The starting design is a 119-residue nanobody with no settled way of sitting on its target, the mitochondrial J-type co-chaperone Jac1 from Schizosaccharomyces pombe. All structures and binding outcomes here are computed, and none has been tested experimentally.

Target sequence: FHSSSCQSEAKNFYKQFEGDISDPPPKGPFDIDLGALKSSYLRKMKTLHPDVAQGKDAALAQRDSAELSKAYNTLKAPLTRAEYILQLQGINPVSEDISNSDPEFLMEIMDVHENISASRDSPEKLLQLSQENQGRKVQEINEIRKAMESSNWDSALLYVNRLRYWNTIDKILHDL

Starting nanobody: EVQLVESGGGLVQPGGSLTLSCAASGFTFSSYALAWYRQAPGKKRELVAGIYSGGRTVYMDSVKGRFTISRDNAKNSVYLQMNSLRAEDTAVYYCARTFGVPYSHFDYWGQGTLVTVSS

Predicted complex (target, then binder):
């Protein structure tokens, strides 16, 4: 990250909640106290909501509240939080090279998709597949946490890519 | 009836080039991701390359820089340009339709086209 712009620093999503949540990795933990994040978001939104703003400041309050909402929604979920942290490190979180580097993982993804297809008419089997997928997501999140907190950015990117695949499967199962 | 028909395979010298084609019918082609898989004798089927409905591509490491996947939604076709072919690329190549995730869901396959790389 070689931006010389102070405005890049001012738009850091973690800075929106400074004092209420820890710094991002590598300085702080990957995990965020979601209660503290939500409380900070709600408190700050009350002062920025367009209904509270008066006169010509209403447009600025609407823009600032939209930016705060984007920061909150990005940081509250492990995948988007991890992607954002990688972006702070100057790393493209979506890389074709990484997604092709583990053919055994991609075969596992294929097996899960085939099981979903074979189970489309069985709500009990689909629920079981959803529960298994949640376990896979937790495992990938644990690996992301370890990698980020040890500044292992290549490993972090690998596990972020794996989590993205499992999140896509989660959406497929939810939308059935 | 969903159909995927591969063509363009053949015998080629090491370092040579081939273009594989897959003609699709029986579904809304532009809504699906497509992939090429290959299976060498006595080996498990492996992913080669994929292309999302929006055009994003994915490649296995051993073919990156040598193979290019592309699609033509007007012709309901997907292509695999294979350059700098090696003996280890010898396999039956299959076109497959995937469901919105690269290389992960196969509900239809073609019959395959044989590529042999031999001096």
């Amino acid at each position: 990250f070689h931006s010389s712009s102070c405005q890049s620093e001012a738009k850091n999503f973690y800075k929106q909640f400074e004092g209420d949540i820890s710094d991002p990795p590598p300085k702080g933990p990957f995990d965020i106290d979601l209660g503290a994040l939500k409380s900070s978001y709600l408190r700050k939104m009350k002062t920025l909501h367009p209904d509270v703003a008066q006169g010509k400041d209403a447009a600025l309050a609407q823009r600032d509240s939209a930016e705060l909402s984007k920061a909150y929604n990005t940081l509250k979920a492990p995948l988007t939080r991890a992607e954002y942290i990688l972006q702070l490190q100057g790393i493209n979180p979506v890389s074709e090279d990484i997604s092709n580097s583990d053919p055994e993982f991609l075969m596992e993804i294929m097996d899960v998709h085939e099981n979903i297809s074979a189970s489309r008419d069985s709500p009990e089997k689909l629920l079981q597949l959803s529960q298994e997928n949640q376990g896979r997501k937790v495992q990938e999140i644990n690996e992301i946490r370890k990698a980020m907190e040890s500044s292992n950015w290549d490993s972090a990117l690998l596990y972020v890519n794996r989590l993205r695949y499992w999140n896509t499967i989660d959406k497929i199962l939810h939308d059935l | 009836e969903v159909q995927l028909v591969e063509s363009g395979g053949g015998l080629v010298q090491p370092g040579g080039s081939l273009t594989l084609s897959c003609a699709a019918s029986g579904f809304t082609f532009s809504s699906y991701a497509l992939a090429w898989y290959r299976q060498a004798p006595g080996k498990k089927r492996e992913l080669v390359a994929g292309i999302y409905s929006g055009g994003r591509t994915v490649y296995m490491d051993s073919v990156k820089g040598r193979f290019t996947i592309s699609r033509d939604n007007a012709k309901n076709s997907v292509y695999l340009q294979m350059n700098s072919l090696r003996a280890e690329d010898t396999a039956v190549y299959y076109c497959a339709r995937t469901f919105g995730v690269p290389y992960s869901h196969f509900d239809y396959w073609g019959q395959g086209t044989l590529v042999t790389v031999s001096s």

Residues are numbered sequentially along each chain, not by an antibody scheme. Mutations are always in the binder.

## Step 1: Ser104Tyr

For the Ser104Tyr variant, predicted affinity stays just as poor. A larger aromatic side chain in CDR3 still leaves the nanobody without a reliable placement, so the starting design remains the current lead.

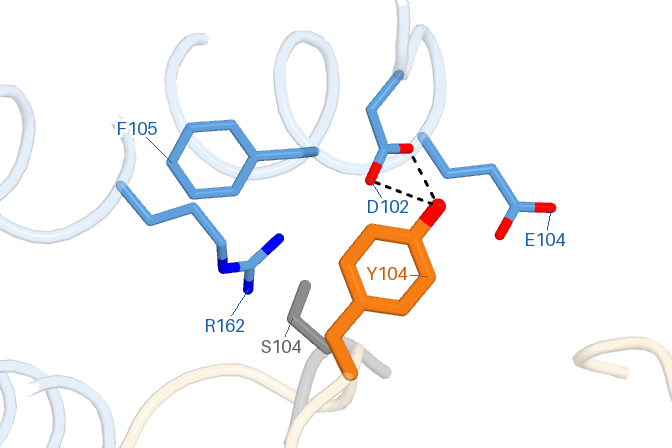
Ser104Tyr near target Asp102, Glu104, Phe105 and Arg162, with the old binder overlaid on the new pose, the old side chain gray, the new one orange and target residues blue. Throughout, dashed lines are the polar contacts of just the one model drawn; only those that persist from model to model count as bonds in the text.

## Step 2: Tyr52Thr/Tyr103Arg/His105Pro

Once Tyr52Thr/Tyr103Arg/His105Pro is made, the modeled interaction is as weak as before. These changes to CDR2 and CDR3 yield no trustworthy contacts to interpret, and the set is dropped.

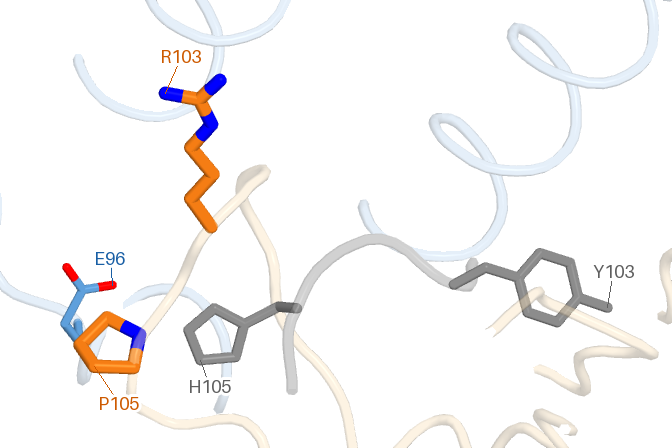
Tyr103Arg and His105Pro near target Glu96, with the old binder overlaid on the new pose.

## Step 3: Tyr52Thr/Thr98Arg/Gly100Trp

For Tyr52Thr/Thr98Arg/Gly100Trp, the prediction is a large improvement. The nanobody now settles against a helical, acidic face of Jac1. Thr52 lies against target Met110, Asp111 and Glu114, hydrogen bonding to the last. Arg98 forms a salt bridge with target Glu104. Trp100 covers target Met107, Glu108 and Asp111, while its backbone hydrogen bonds to target Arg136.

A small hydroxyl, a positive charge and a broad ring plausibly suit this mix of carboxylates and methionines. No single mutation can take the credit, and Thr52 did not rescue step 2. All three enter the current lead.

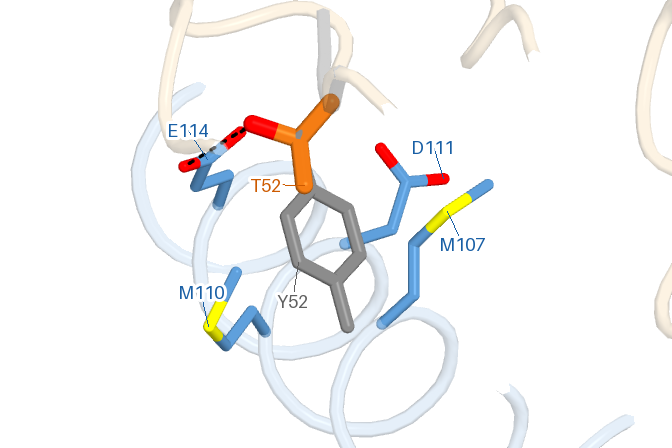
Tyr52Thr beside target Met107, Met110, Asp111 and Glu114, with the old binder overlaid on the new pose.

## Step 4: Phe99Leu/His105Tyr

With Phe99Leu/His105Tyr, the nanobody is expected to bind less strongly. Neither original CDR3 residue has a lasting target contact. Leu99 only grazes target Arg136, Tyr105 stays unengaged, and binder Arg56 loses its packing against target Glu114. The cause may be an indirect change in loop shape. Neither mutation is kept.

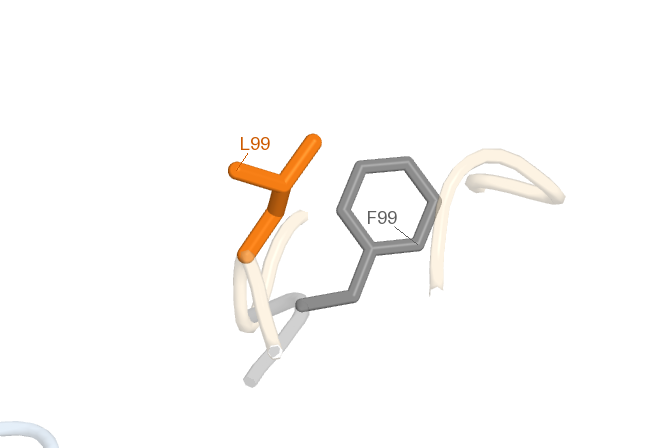
Phe99Leu, with no target residue close enough to show.

## Step 5: Thr52Val/Gly54Arg/Val58Trp

Predicted affinity for Thr52Val/Gly54Arg/Val58Trp falls sharply, and the defined pose is lost. In the current lead, the Thr52 side chain and Gly54 backbone hydrogen bond to target Glu114, while Val58 rests on target Leu106, Met107 and Met110.

Valine lacks threonine's hydroxyl, and the two bulky replacements may crowd CDR2. Their effects cannot be separated, and all are discarded.

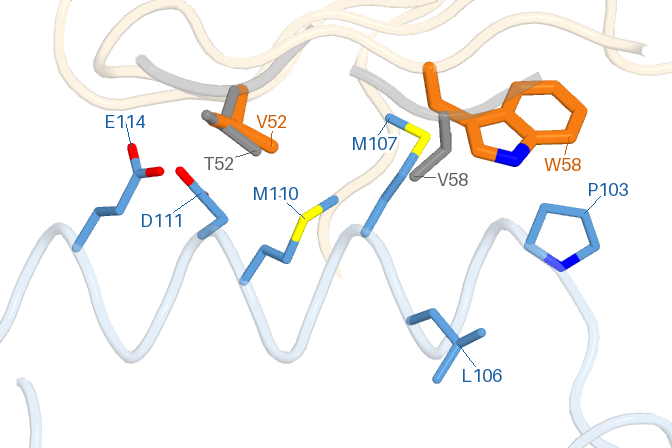
Thr52Val and Val58Trp with target Pro103, Leu106, Met107, Met110, Asp111 and Glu114.

## Step 6: His105Tyr

For His105Tyr alone, computed affinity holds about steady. Tyrosine adds a hydrogen bond to target Gln139, and binder Pro102 meets target Glu132, but Trp100 slips off target Asp111. The current lead is unchanged. This neutral result points to Phe99Leu as the likelier problem in step 4.

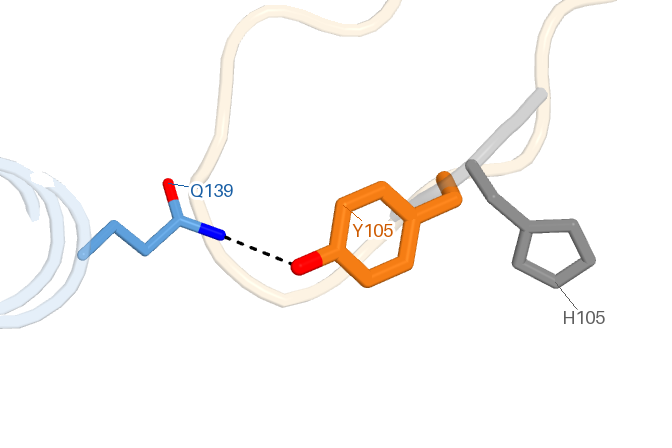
His105Tyr beside target Gln139.

## Step 7: Ser31Asp/Arg56Ser/Arg97Thr

Once Ser31Asp/Arg56Ser/Arg97Thr is made, the predicted interaction strengthens. In CDR2, Arg56 has a salt bridge to target Glu114 and a hydrogen bond to the backbone of target Met110. Its serine replacement still touches Met110 and hydrogen bonds to Glu114, so a short polar group seems sufficient.

Binder position 31 loses a faint touch on target Asn115, and position 97 has no steady contact either way. Binder Ser53 gains a hydrogen bond to Asn115, and Trp100 shifts from target Met107 and Glu108 toward Glu132 and Gly135. The gain may come from this resettling. All three mutations carry forward.

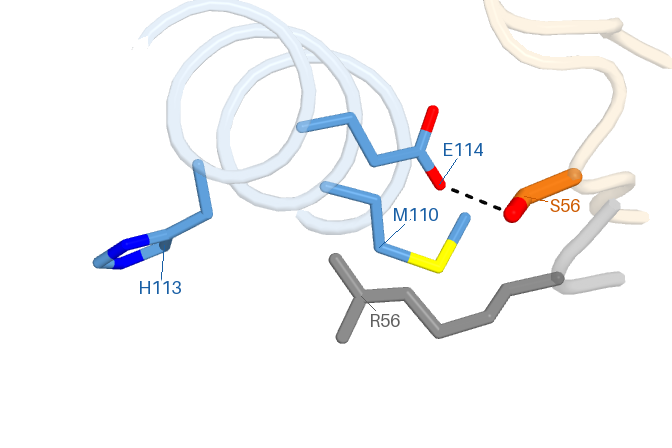
Arg56Ser with target Met110, His113 and Glu114.

## Step 8: Ala33Trp/His105Tyr

With Ala33Trp/His105Tyr, the nanobody is expected to bind about as strongly as before. Where Ala33 in CDR1 only brushes target Asp111, tryptophan spreads over Met107, Glu108 and Asp111 and hydrogen bonds to Glu108. Tyr105 also sits more firmly on target Gln139. The contacts do not explain the lack of gain, and the current lead stays.

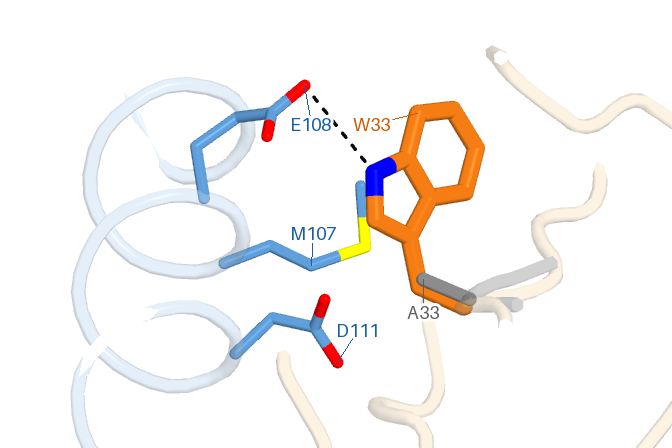
Ala33Trp beside target Met107, Glu108 and Asp111.

## Step 9: Pro102His/Ser104Leu

For Pro102His/Ser104Leu, the prediction is weaker binding. His102 replaces proline's packing against target Gln131 with a hydrogen bond and adds a backbone bond to target Glu132. Leu104 loses serine's light touch on target Gly135. Meanwhile, binder Tyr37, Trp100 and Tyr103 lose their packing against target Glu104, Gln139 and Val138, respectively.

A rigid proline and a small neighbor may help hold CDR3 in place. The pair is dropped.

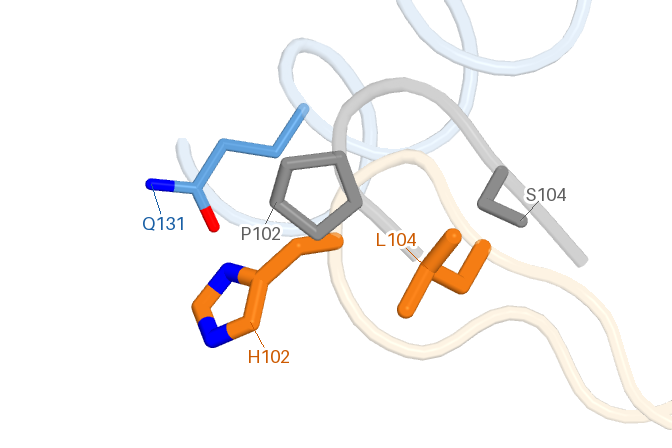
Pro102His and Ser104Leu with target Gln131.

## Step 10: Ser104Thr

Predicted affinity for Ser104Thr stays about the same. Threonine skims target Gly135 just as serine does, as suits a conservative swap at the interface's edge. Binder Arg98 gains a salt bridge to target Glu108, while Tyr37 loses packing against target Glu104. The current lead keeps serine.

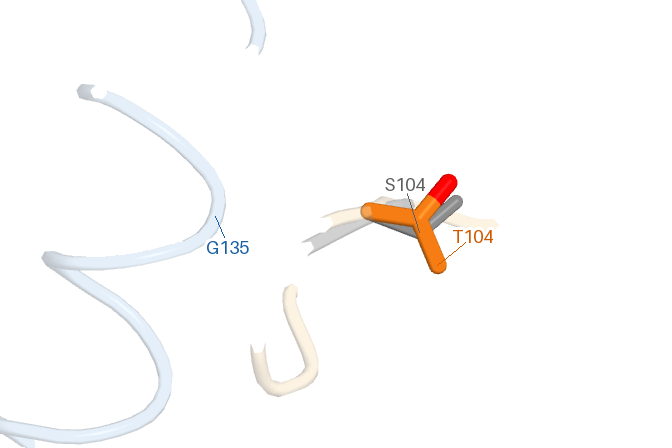
Ser104Thr beside target Gly135.

## Step 11: Ala33Trp

For Ala33Trp alone, modeled affinity is essentially unchanged. The ring again covers target Met107, Glu108 and Asp111 and hydrogen bonds to Glu108, and binder Arg98 pairs with target Glu104 and Glu108. Binder Tyr37 and Val58 lose packing against target Glu104 and Leu106, respectively, which may offset those gains. The current lead stays.

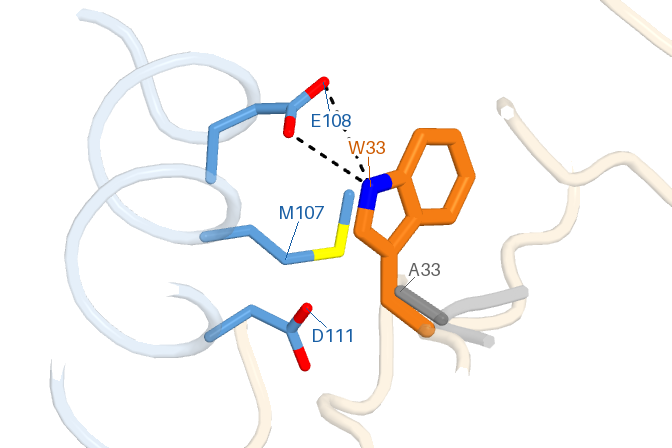
Ala33Trp with target Met107, Glu108 and Asp111.

## Step 12: Asp31Arg/Ala33Trp

Once Asp31Arg/Ala33Trp is made, the computed interaction strengthens. Trp33 makes its familiar contacts, and Arg31 forms a salt bridge with target Glu132 where aspartate had no steady partner.

Since Ala33Trp alone is neutral, the charge reversal appears to make the difference, at least alongside Trp33. It plausibly suits the acidic surface. This variant becomes the current lead.

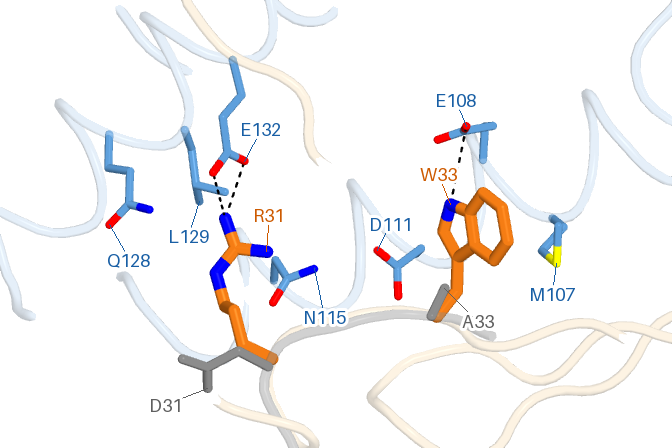
Asp31Arg and Ala33Trp with target residues including Met107, Glu108, Asp111 and Glu132.

## Step 13: Trp33Tyr/Ala35Gln

With Trp33Tyr/Ala35Gln, binding is expected to be about as strong. Tyrosine reproduces tryptophan's packing and its hydrogen bond to target Glu108, and Gln35 touches target Met107 as alanine does.

Binder Arg31 loses its salt bridge and approaches the like-charged target Lys125, and Arg98 loses its bridge to target Glu108. Neither pairing seems essential, so Arg31 may help through overall charge. The current lead is retained.

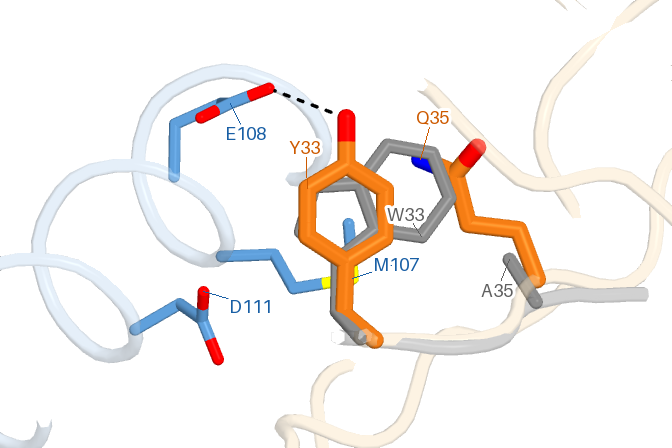
Trp33Tyr and Ala35Gln with target Met107, Glu108 and Asp111.

## Step 14: Val58Glu

Predicted affinity for Val58Glu goes down. Valine nestles against target Pro103, Leu106 and Met107, whereas glutamate touches Met107 and Met110. Binder Ala35 also loses contact with Met107, although Thr52 gains it. A carboxylate is probably costly on this hydrophobic patch, and the mutation is discarded.

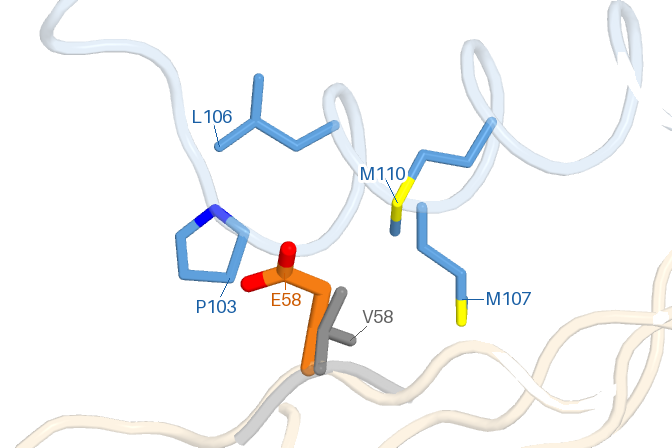
Val58Glu with target Pro103, Leu106, Met107 and Met110.

## What Jac1 asks of a binder

The best design comes from step 12, with a confidently modeled interface and far better predicted binding than the start. It carries Ser31Arg/Ala33Trp/Tyr52Thr/Arg56Ser/Arg97Thr/Thr98Arg/Gly100Trp.

Final nanobody: EVQLVESGGGLVQPGGSLTLSCAASGFTFSRYWLAWYRQAPGKKRELVAGITSGGSTVYMDSVKGRFTISRDNAKNSVYLQMNSLRAEDTAVYYCATRFWVPYSHFDYWGQGTLVTVSS

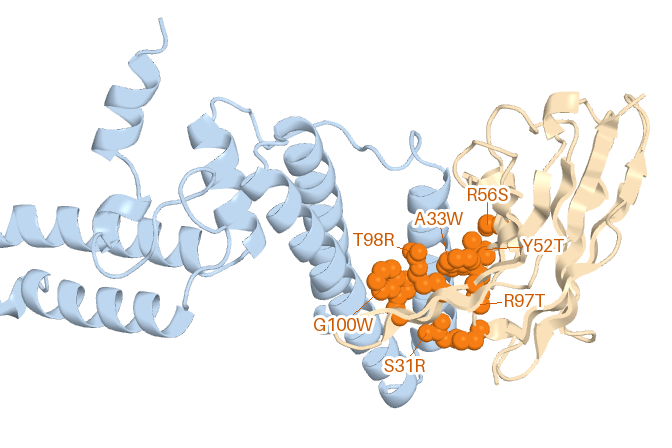
The final complex, with the target pale blue, the binder pale orange and side chains that differ from the start as orange spheres.

The predictions favor a compact, polar CDR2, with Thr52, Ser53, Gly54 and Ser56 hydrogen bonding to target Asp111 and Glu114. Nearby, hydrophobic Val58 covers target Pro103, Leu106 and Met107, while framework Tyr37 and Leu47 meet target Glu104. They also favor arginines at binder positions 31 and 98 facing the acidic surface, and a broad Trp100 spanning target Glu108 and the helix from Glu132 to Gln139. Binder position 33 accepts tryptophan or tyrosine, although tryptophan alone brings no predicted gain.

The models argue against a negative charge at binder position 58. Less certainly, because these mutations came in groups, they disfavor adding bulk to CDR2 while removing the Thr52 hydroxyl, replacing Phe99, or swapping Pro102 and Ser104 for larger residues. Extra contacts alone do not guarantee better predicted binding.